# Sequence changes in a minibinder against Hfq

The target was the RNA-binding protein Hfq from Halanaerobiales.

Target sequence: MDKNINYQDHILKHVHEKQIEVIVYFVNGYQLKGKITAYDNFTVILRSDERDQMIYKHAISTIAPVEKMSGLLDLEDK

Starting minibinder sequence: GVRILRLRLRQLSDGTWVAFLRIQDERGEISDEKLVLFFKRPASERTARRVARRIVERNEPILFGNPAGLFFFNADLYLQ

Folding the sequences together gives this model.
């Protein structure tokens, strides 16, 4: 059975659909808090203070949601 | 410095690594479990473990300051 799950896309989709706020930490030490409005393989669009910013993924050190996302990954220990 | 009390690694079905971390700060405060997923997919568990340790060493404020406990780190920044 073919399972075409991509966990990074799954989580980005969830954060986007639920409009969960995230903090994006940049490699240069900068950070922005906002909501993801679009993304593709290379970029993320972050809306902060009603301004959309296109961010290349290679400039990102970390993305961290600001609230708990229970049940999303279902990563139980067997 | 920050101490790693527990580090468990799991590779998901698409090759994504998840690090399950529990850490202790300089004051002895023990964190809730942190889940760190990697933007890149290190080729081996040994490499993924090195990445996870370096993330903890360099990012204490981020790991303790965000209550969600879920983080997506760019593994390439920690492969040197």
């Amino acid at each position: 059975m073919d399972k075409n799950i991509n966990y990074q896309d799954h989580i980005l989709k969830h954060v986007h659909e639920k409009q969960i706020e995230v903090i994006v930490y940049f490699v240069n030490g900068y950070q922005l808090k906002g909501k993801i409005t679009a993304y593709d393989n290379f970029t993320v669009i972050l809306r902060s203070d009603e301004r959309d910013q296109m961010i290349y993924k290679h400039a990102i050190s970390t993305i961290a949601p600001v609230e708990k996302m229970s049940g999303l990954l279902d990563l139980e220990d067997k | 410095g920050v101490r790693i009390l527990r580090l468990r690694l799991r590779q998901l079905s698409d090759g994504t690594w998840v690090a399950f971390l529990r850490i202790q700060d300089e004051r002895g405060e023990i964190s809730d479990e942190k889940l760190v997923l990697f933007f890149k997919r290190p080729a081996s568990e040994r490499t993924a473990r090195r990445v996870a340790r370096r993330i903890v060493e360099r990012n204490e404020p981020i790991l303790f300051g965000n209550p969600a406990g879920l983080f997506f780190f760019n593994a390439d920044l920690y492969l040197q």

All structures and effects described here were computed from models of the interface, not measured by experiment.

## Round 1: p.Glu33Val

Binder Glu33, on strand 3, had no lasting contact with the target. Replacing it with valine was predicted to stabilize the complex, and the variant became the parent sequence. Val33 made no steady contact either, but binder Phe20 now lay against target Glu76 and Asp77, and binder Phe38 against target Tyr7, while some contacts with target Gln8, Ile60 and Ile63 disappeared. Valine's preference for strands may have helped indirectly.

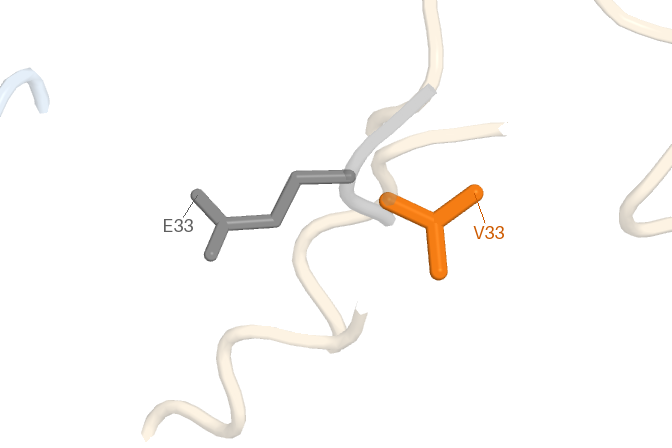
Close-up of p.Glu33Val, with the old side chain in gray and the new one in orange; target residues, blue in other views, are too distant to appear. Here and below, any dashes link polar atoms that lie close in one sampled model; the discussion ignores those that don't recur across predictions.

## Round 2: p.Phe72Arg

On strand 4, binder Phe72 rested against target Ile11, Ile63 and Pro65 and shared a backbone hydrogen bond with Ile63. Arginine here was predicted to destabilize the complex severely and was discarded. The variant could not be placed reliably on the target, probably because a charged group was poorly suited to this hydrophobic patch.

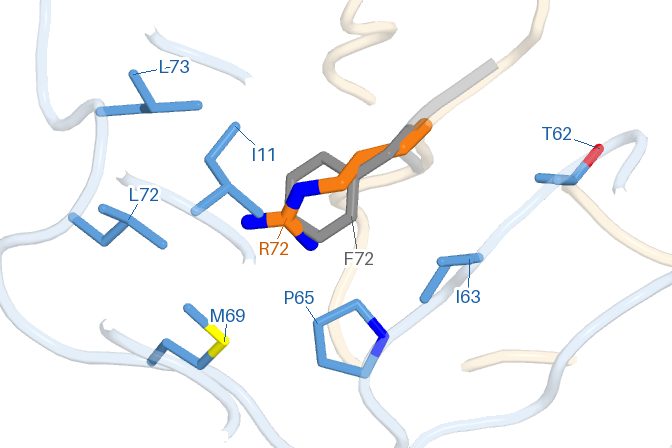
The p.Phe72Arg variant overlaid on the parent pose, near target Ile11, Ile63 and Pro65.

## Round 3: p.Val18Ile

Binder Val18, on strand 2, did not consistently touch the target. The change to isoleucine was predicted to stabilize the complex and was kept. Ile18 reached target Leu75, and salt bridges appeared from binder Arg10 to target Asp74 and from binder Lys34 to target Glu76. The extra carbon likely closed a small gap while preserving a branched shape that suits strands.

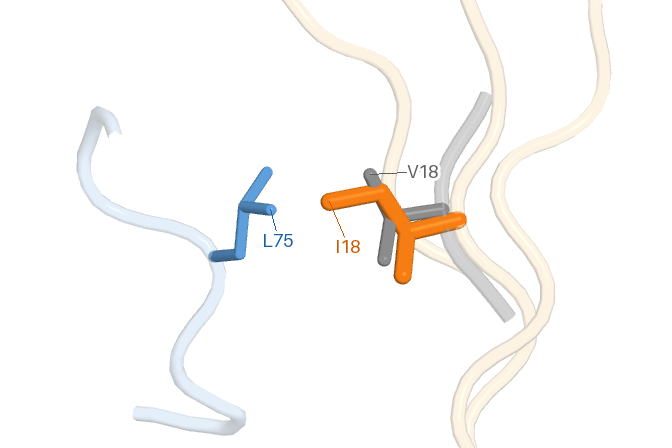
The p.Val18Ile change beside target Leu75.

## Round 4: p.Phe71Arg

Binder Phe71, on strand 4, lay against target Ala64. A large destabilization was predicted when it became arginine, so the parent sequence stayed. Arg71 still touched Ala64, but both salt bridges gained in round 3 were lost, although other contacts formed. An aromatic ring probably covered the small, nonpolar alanine better than a flexible, charged chain did.

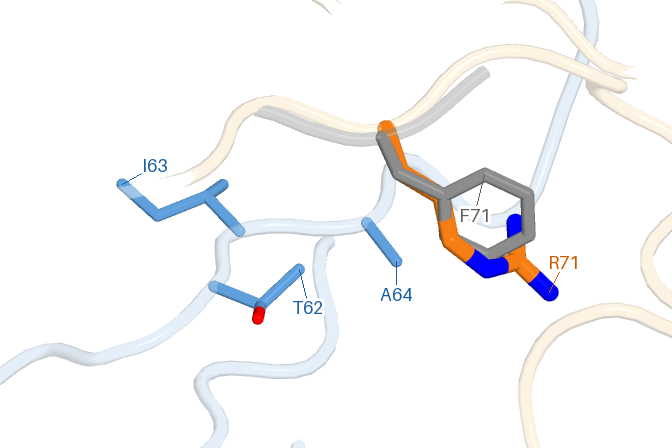
The p.Phe71Arg change with target Thr62, Ile63 and Ala64.

## Round 5: p.Leu77Lys

Leu77, in a binder loop, contacted target Val27 and Ser61. Lysine left the predicted stability about the same and was not adopted. It kept the Val27 contact and exchanged the one with Ser61 for a hydrogen bond to the backbone of target His58. Its long carbon chain may have partly stood in for leucine, with the new bond making up the difference.

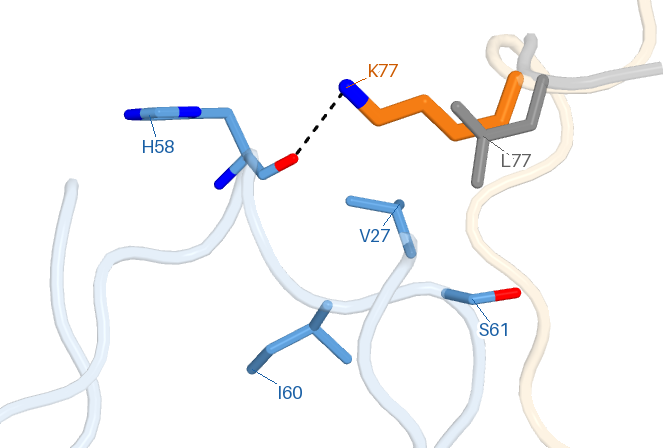
The p.Leu77Lys change among target Val27, His58, Ile60 and Ser61.

## Round 6: p.Phe71Asp

This round put aspartate in place of binder Phe71, the ring next to target Ala64. The change was predicted to destabilize the complex greatly and was dropped. No dependable binding arrangement emerged. Since arginine had also fared badly, the likely problem was trading a large nonpolar surface for a charge of either sign.

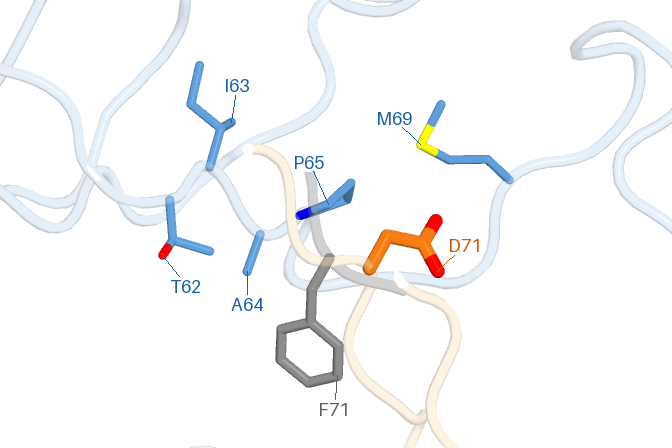
The p.Phe71Asp variant superimposed on the parent pose, near target Thr62, Ile63, Ala64 and Pro65.

## Round 7: p.Leu70Tyr

Binder Leu70, on strand 4, only grazed target Ile63, Ala64, Pro65, Met69 and Leu72. Tyrosine was predicted to make little difference to stability, and leucine remained. Tyr70 skimmed much the same surface, suggesting that the ring found no pocket to fill. Elsewhere, binder Arg6 gained a salt bridge to target Asp77, while binder Arg10 lost bonds to target Asp74 and Glu76.

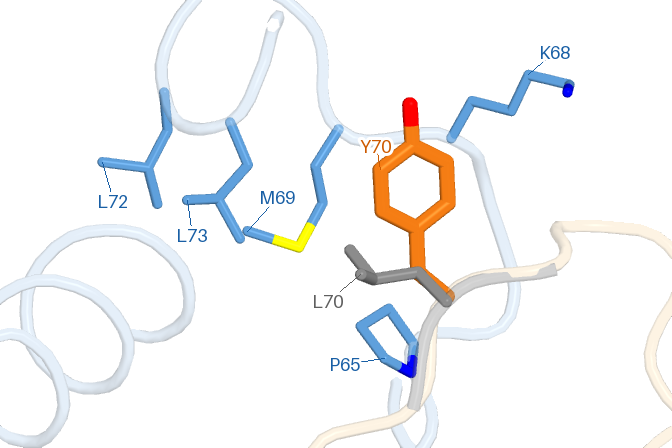
The p.Leu70Tyr change with target Pro65, Lys68, Met69, Leu72 and Leu73.

## Round 8: p.Phe38Tyr

On strand 3, binder Phe38 leaned on target Tyr7 and Gln8. Adding a hydroxyl to make tyrosine was predicted neither to stabilize nor to destabilize the complex appreciably, so the parent sequence was retained. Tyr38 kept only a faint contact with Gln8, and its hydroxyl apparently found no useful partner.

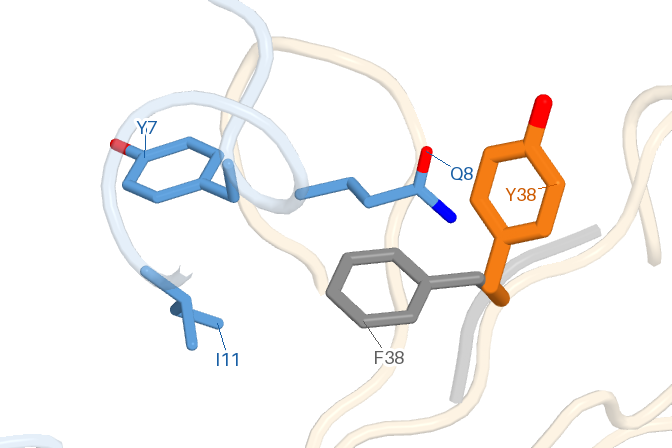
The p.Phe38Tyr change beside target Tyr7, Gln8 and Ile11.

## Round 9: p.Gln24Arg and p.Ile62Arg

Two binder residues became arginine: Gln24 on strand 2, which had no regular target partner, and Ile62 in a loop, which touched target Tyr25. Together they were predicted to stabilize the complex, and both entered the parent sequence. Arg24 still lacked a partner, whereas Arg62 stayed against Tyr25 and added a hydrogen bond to target Thr62. Arginine can lie along a ring while bonding through its tip, but this round could not assign the gain to either change.

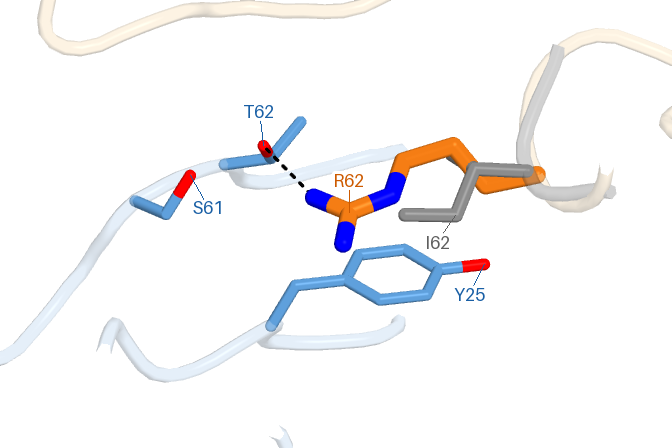
The p.Ile62Arg change with target Tyr25, Ser61 and Thr62.

## Round 10: p.Leu12Phe and p.Leu70Phe

Phenylalanine replaced both binder Leu12, which met target Tyr7 from strand 1, and binder Leu70, which brushed target Ala64, Pro65 and Met69. The pair was predicted to destabilize the complex and was set aside. Phe12 kept Tyr7 and added target Asp74 and Leu75, and Phe70 also reached Leu75. These added contacts did not explain the loss, and neither change could be blamed alone.

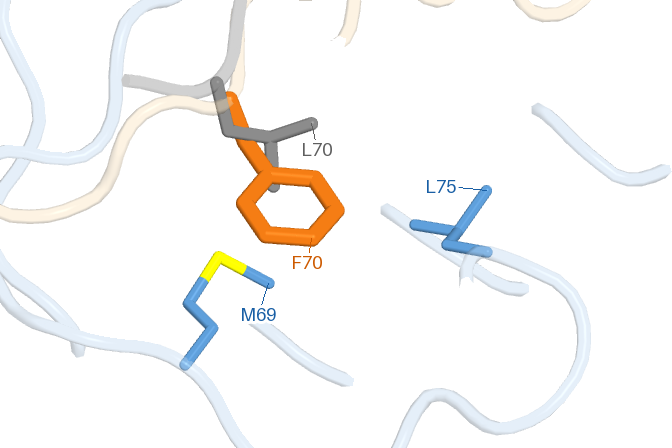
The p.Leu70Phe change near target Met69 and Leu75.

## Round 11: p.Leu12Gln and p.Phe73Gln

Glutamine was introduced at binder Leu12, next to target Tyr7, and at binder Phe73, which covered target Thr62 from strand 4. The predicted destabilization was large, and neither change was kept. Gln12 still lay against Tyr7 and also hydrogen-bonded to it, while Gln73 made only glancing contact with target Ser61 and Thr62. Losing nonpolar surface at one or both sites probably outweighed the new bond.

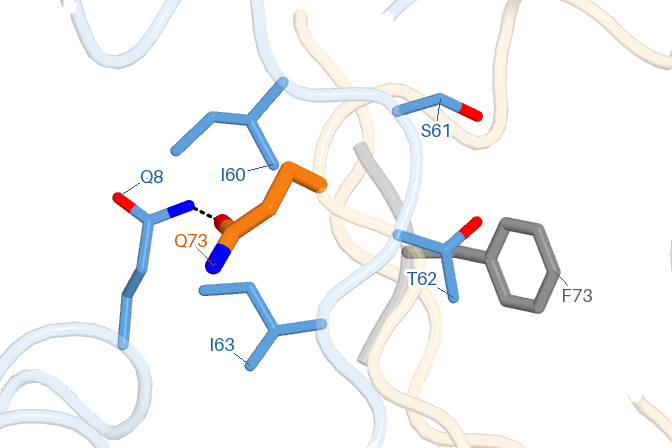
The p.Phe73Gln change with target Gln8 and Ile60 through Ile63.

## Round 12: p.Phe72Leu

Binder Phe72, still seated against target Ile11, Ile63 and Pro65, was changed to leucine. This was predicted to stabilize the complex and was carried forward. Leu72 gave up Pro65 but retained both isoleucines and the backbone bond to Ile63, and binder Val36 now reached target Ile11. Taken with round 2, this suggested that the site favored a hydrophobic residue, with the smaller leucine perhaps letting its neighbors settle closer.

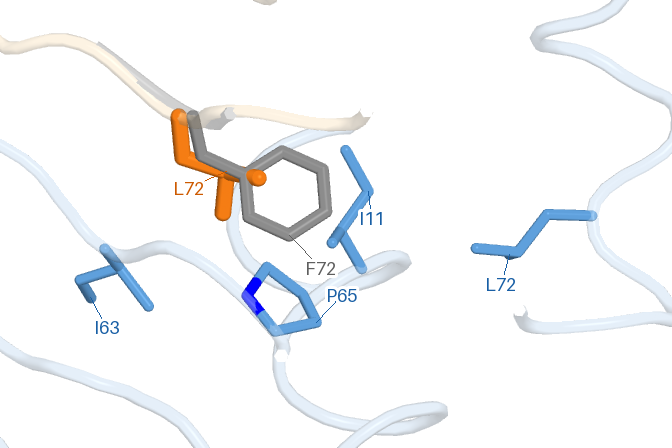
The p.Phe72Leu change among target Ile11, Ile63, Pro65 and Leu72.

## Round 13: p.Thr16Ile and p.Pro67Tyr

Binder Thr16, on strand 2, lightly touched target Tyr7, and binder Pro67, in a loop, just reached target Val66 and Lys68. Changing them to isoleucine and tyrosine, respectively, was predicted to destabilize the complex strongly, so both were rejected. Ile16 pressed against target Asn4 and Tyr7, while Tyr67 had no lasting contact. The binder shifted, and its Asp14 lost both packing and hydrogen bonding with target Tyr7. Either added bulk at position 16 or an altered loop could have caused the move.

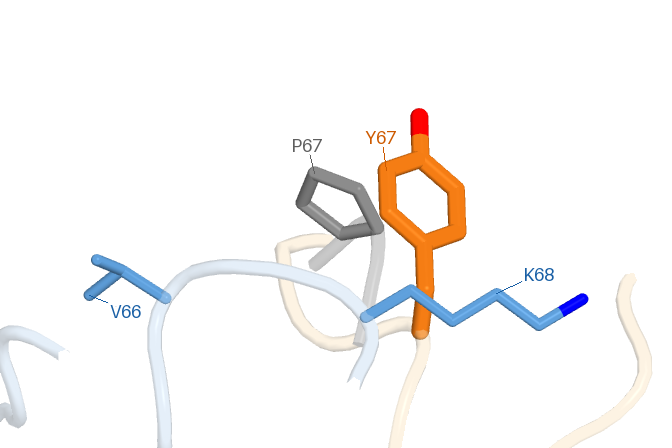
The p.Pro67Tyr change near target Val66 and Lys68.

## Round 14: p.Phe38Tyr

Tyrosine was tried again at binder Phe38, which still contacted target Tyr7 and Gln8 in the updated parent sequence. It was predicted to destabilize the complex and was not retained. Tyr38 held on to Gln8 but lost Tyr7, as it had in round 8. The contacts left unclear why the same change was neutral then and costly now, though the changes adopted in between may have altered the fit.

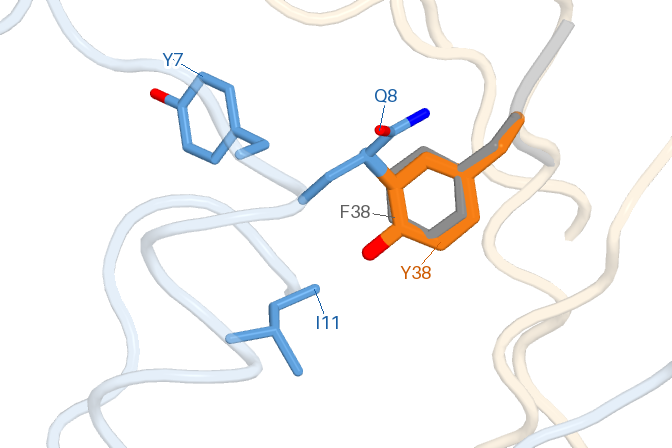
The p.Phe38Tyr change with target Tyr7, Gln8 and Ile11.

## Round 15: p.Arg62Ile

Binder Arg62, which lay on target Tyr25 and hydrogen-bonded to target Thr62, was returned to isoleucine. Predicted stability was essentially unchanged, and arginine stayed. Ile62 preserved the Tyr25 contact without the hydrogen bond, so that bond seemed to contribute little. This raised the possibility that p.Gln24Arg had mattered in round 9, although it was never tested alone.

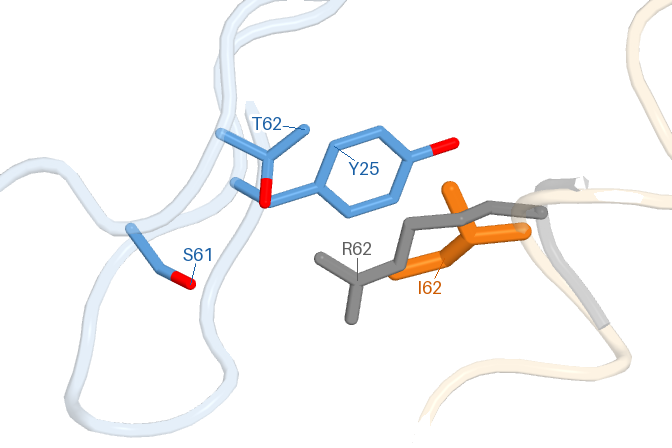
The p.Arg62Ile change beside target Tyr25, Ser61 and Thr62.

## Round 16: p.Lys34Tyr

From strand 3, binder Lys34 hydrogen-bonded to the backbone of target Leu75. With tyrosine there, the complex was predicted to be greatly destabilized, and the change was discarded. Tyr34 found no steady partner. Despite some new packing elsewhere, binder Arg10 lost its bond to target Glu76, binder Val36 left target Ile11, and binder Phe71 left target Ala64. The lysine may have helped hold the target's C-terminal tail in a way the ring could not.

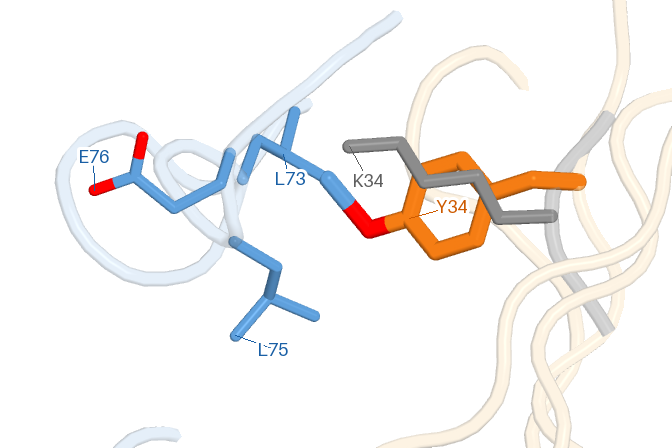
The p.Lys34Tyr change near target Leu73, Leu75 and Glu76.

## Round 17: p.Pro67Glu

Binder Pro67, in marginal contact with target Val66 and Lys68, became glutamate. The predicted effect on stability was negligible, leaving the parent sequence in place. Glu67 rested against Lys68 without forming a salt bridge. Proline's rigidity therefore seemed dispensable in this loop.

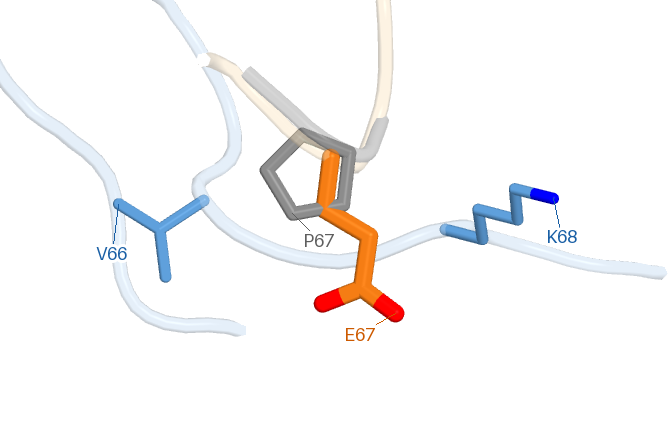
The p.Pro67Glu change with target Val66 and Lys68.

## Round 18: p.Phe71Ser

Serine replaced binder Phe71 opposite target Ala64. The change was predicted to destabilize the complex, and phenylalanine was kept. Ser71 still touched Ala64, but neighboring binder Leu72 lost its packing against target Ile63. All three polar or charged replacements at position 71 had fared poorly, suggesting that the ring supplied nonpolar cover and helped seat strand 4.

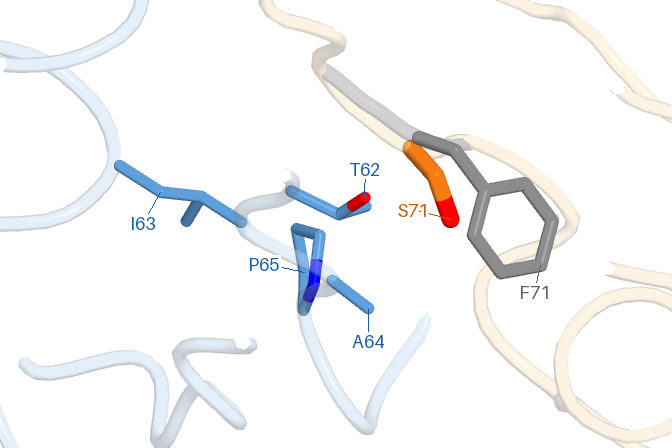
The p.Phe71Ser change beside target Thr62, Ile63, Ala64 and Pro65.

## The resulting design and what the predictions favored

The best design came from round 12 and carried p.Val18Ile, p.Gln24Arg, p.Glu33Val, p.Ile62Arg and p.Phe72Leu. Together these changes were predicted to stabilize the complex greatly relative to the start, and the interface was modelled with confidence.

Final sequence: GVRILRLRLRQLSDGTWIAFLRIRDERGEISDVKLVLFFKRPASERTARRVARRIVERNEPRLFGNPAGLFLFNADLYLQ

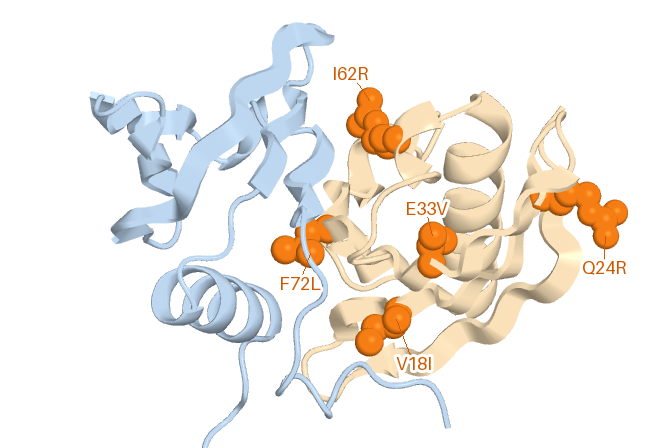
The whole final complex, with the target in pale blue, the binder in pale orange and side chains that differ from the start as orange spheres.

The predictions favored a binder whose strand 4 paired with the target strand, through backbone bonds from binder Leu72 to target Ile63 and from binder Asn74 to target Ser61. Nonpolar side chains suited this stretch: phenylalanine at binder position 71 over target Ala64, leucine at 72 against target Ile11 and Ile63, and probably phenylalanine at 73 over target Thr62.

At the target's tail, the models favored isoleucine at binder position 18 against target Leu75 and lysine at 34 bonding to its backbone. Binder Arg6, Arg8, Arg10 and Phe20 also engaged this acidic segment, though they were never varied. Target Tyr7 was met by binder Leu12, Asp14 and Phe38, and no tested replacement there helped. Away from the interface, valine was preferred to glutamate at binder position 33.

Binder positions 62, 67, 70 and 77 each tolerated the single change tried there. The predictions argued against charge at binder positions 71 and 72, serine at 71, and tyrosine at 34 or, less consistently, at 38.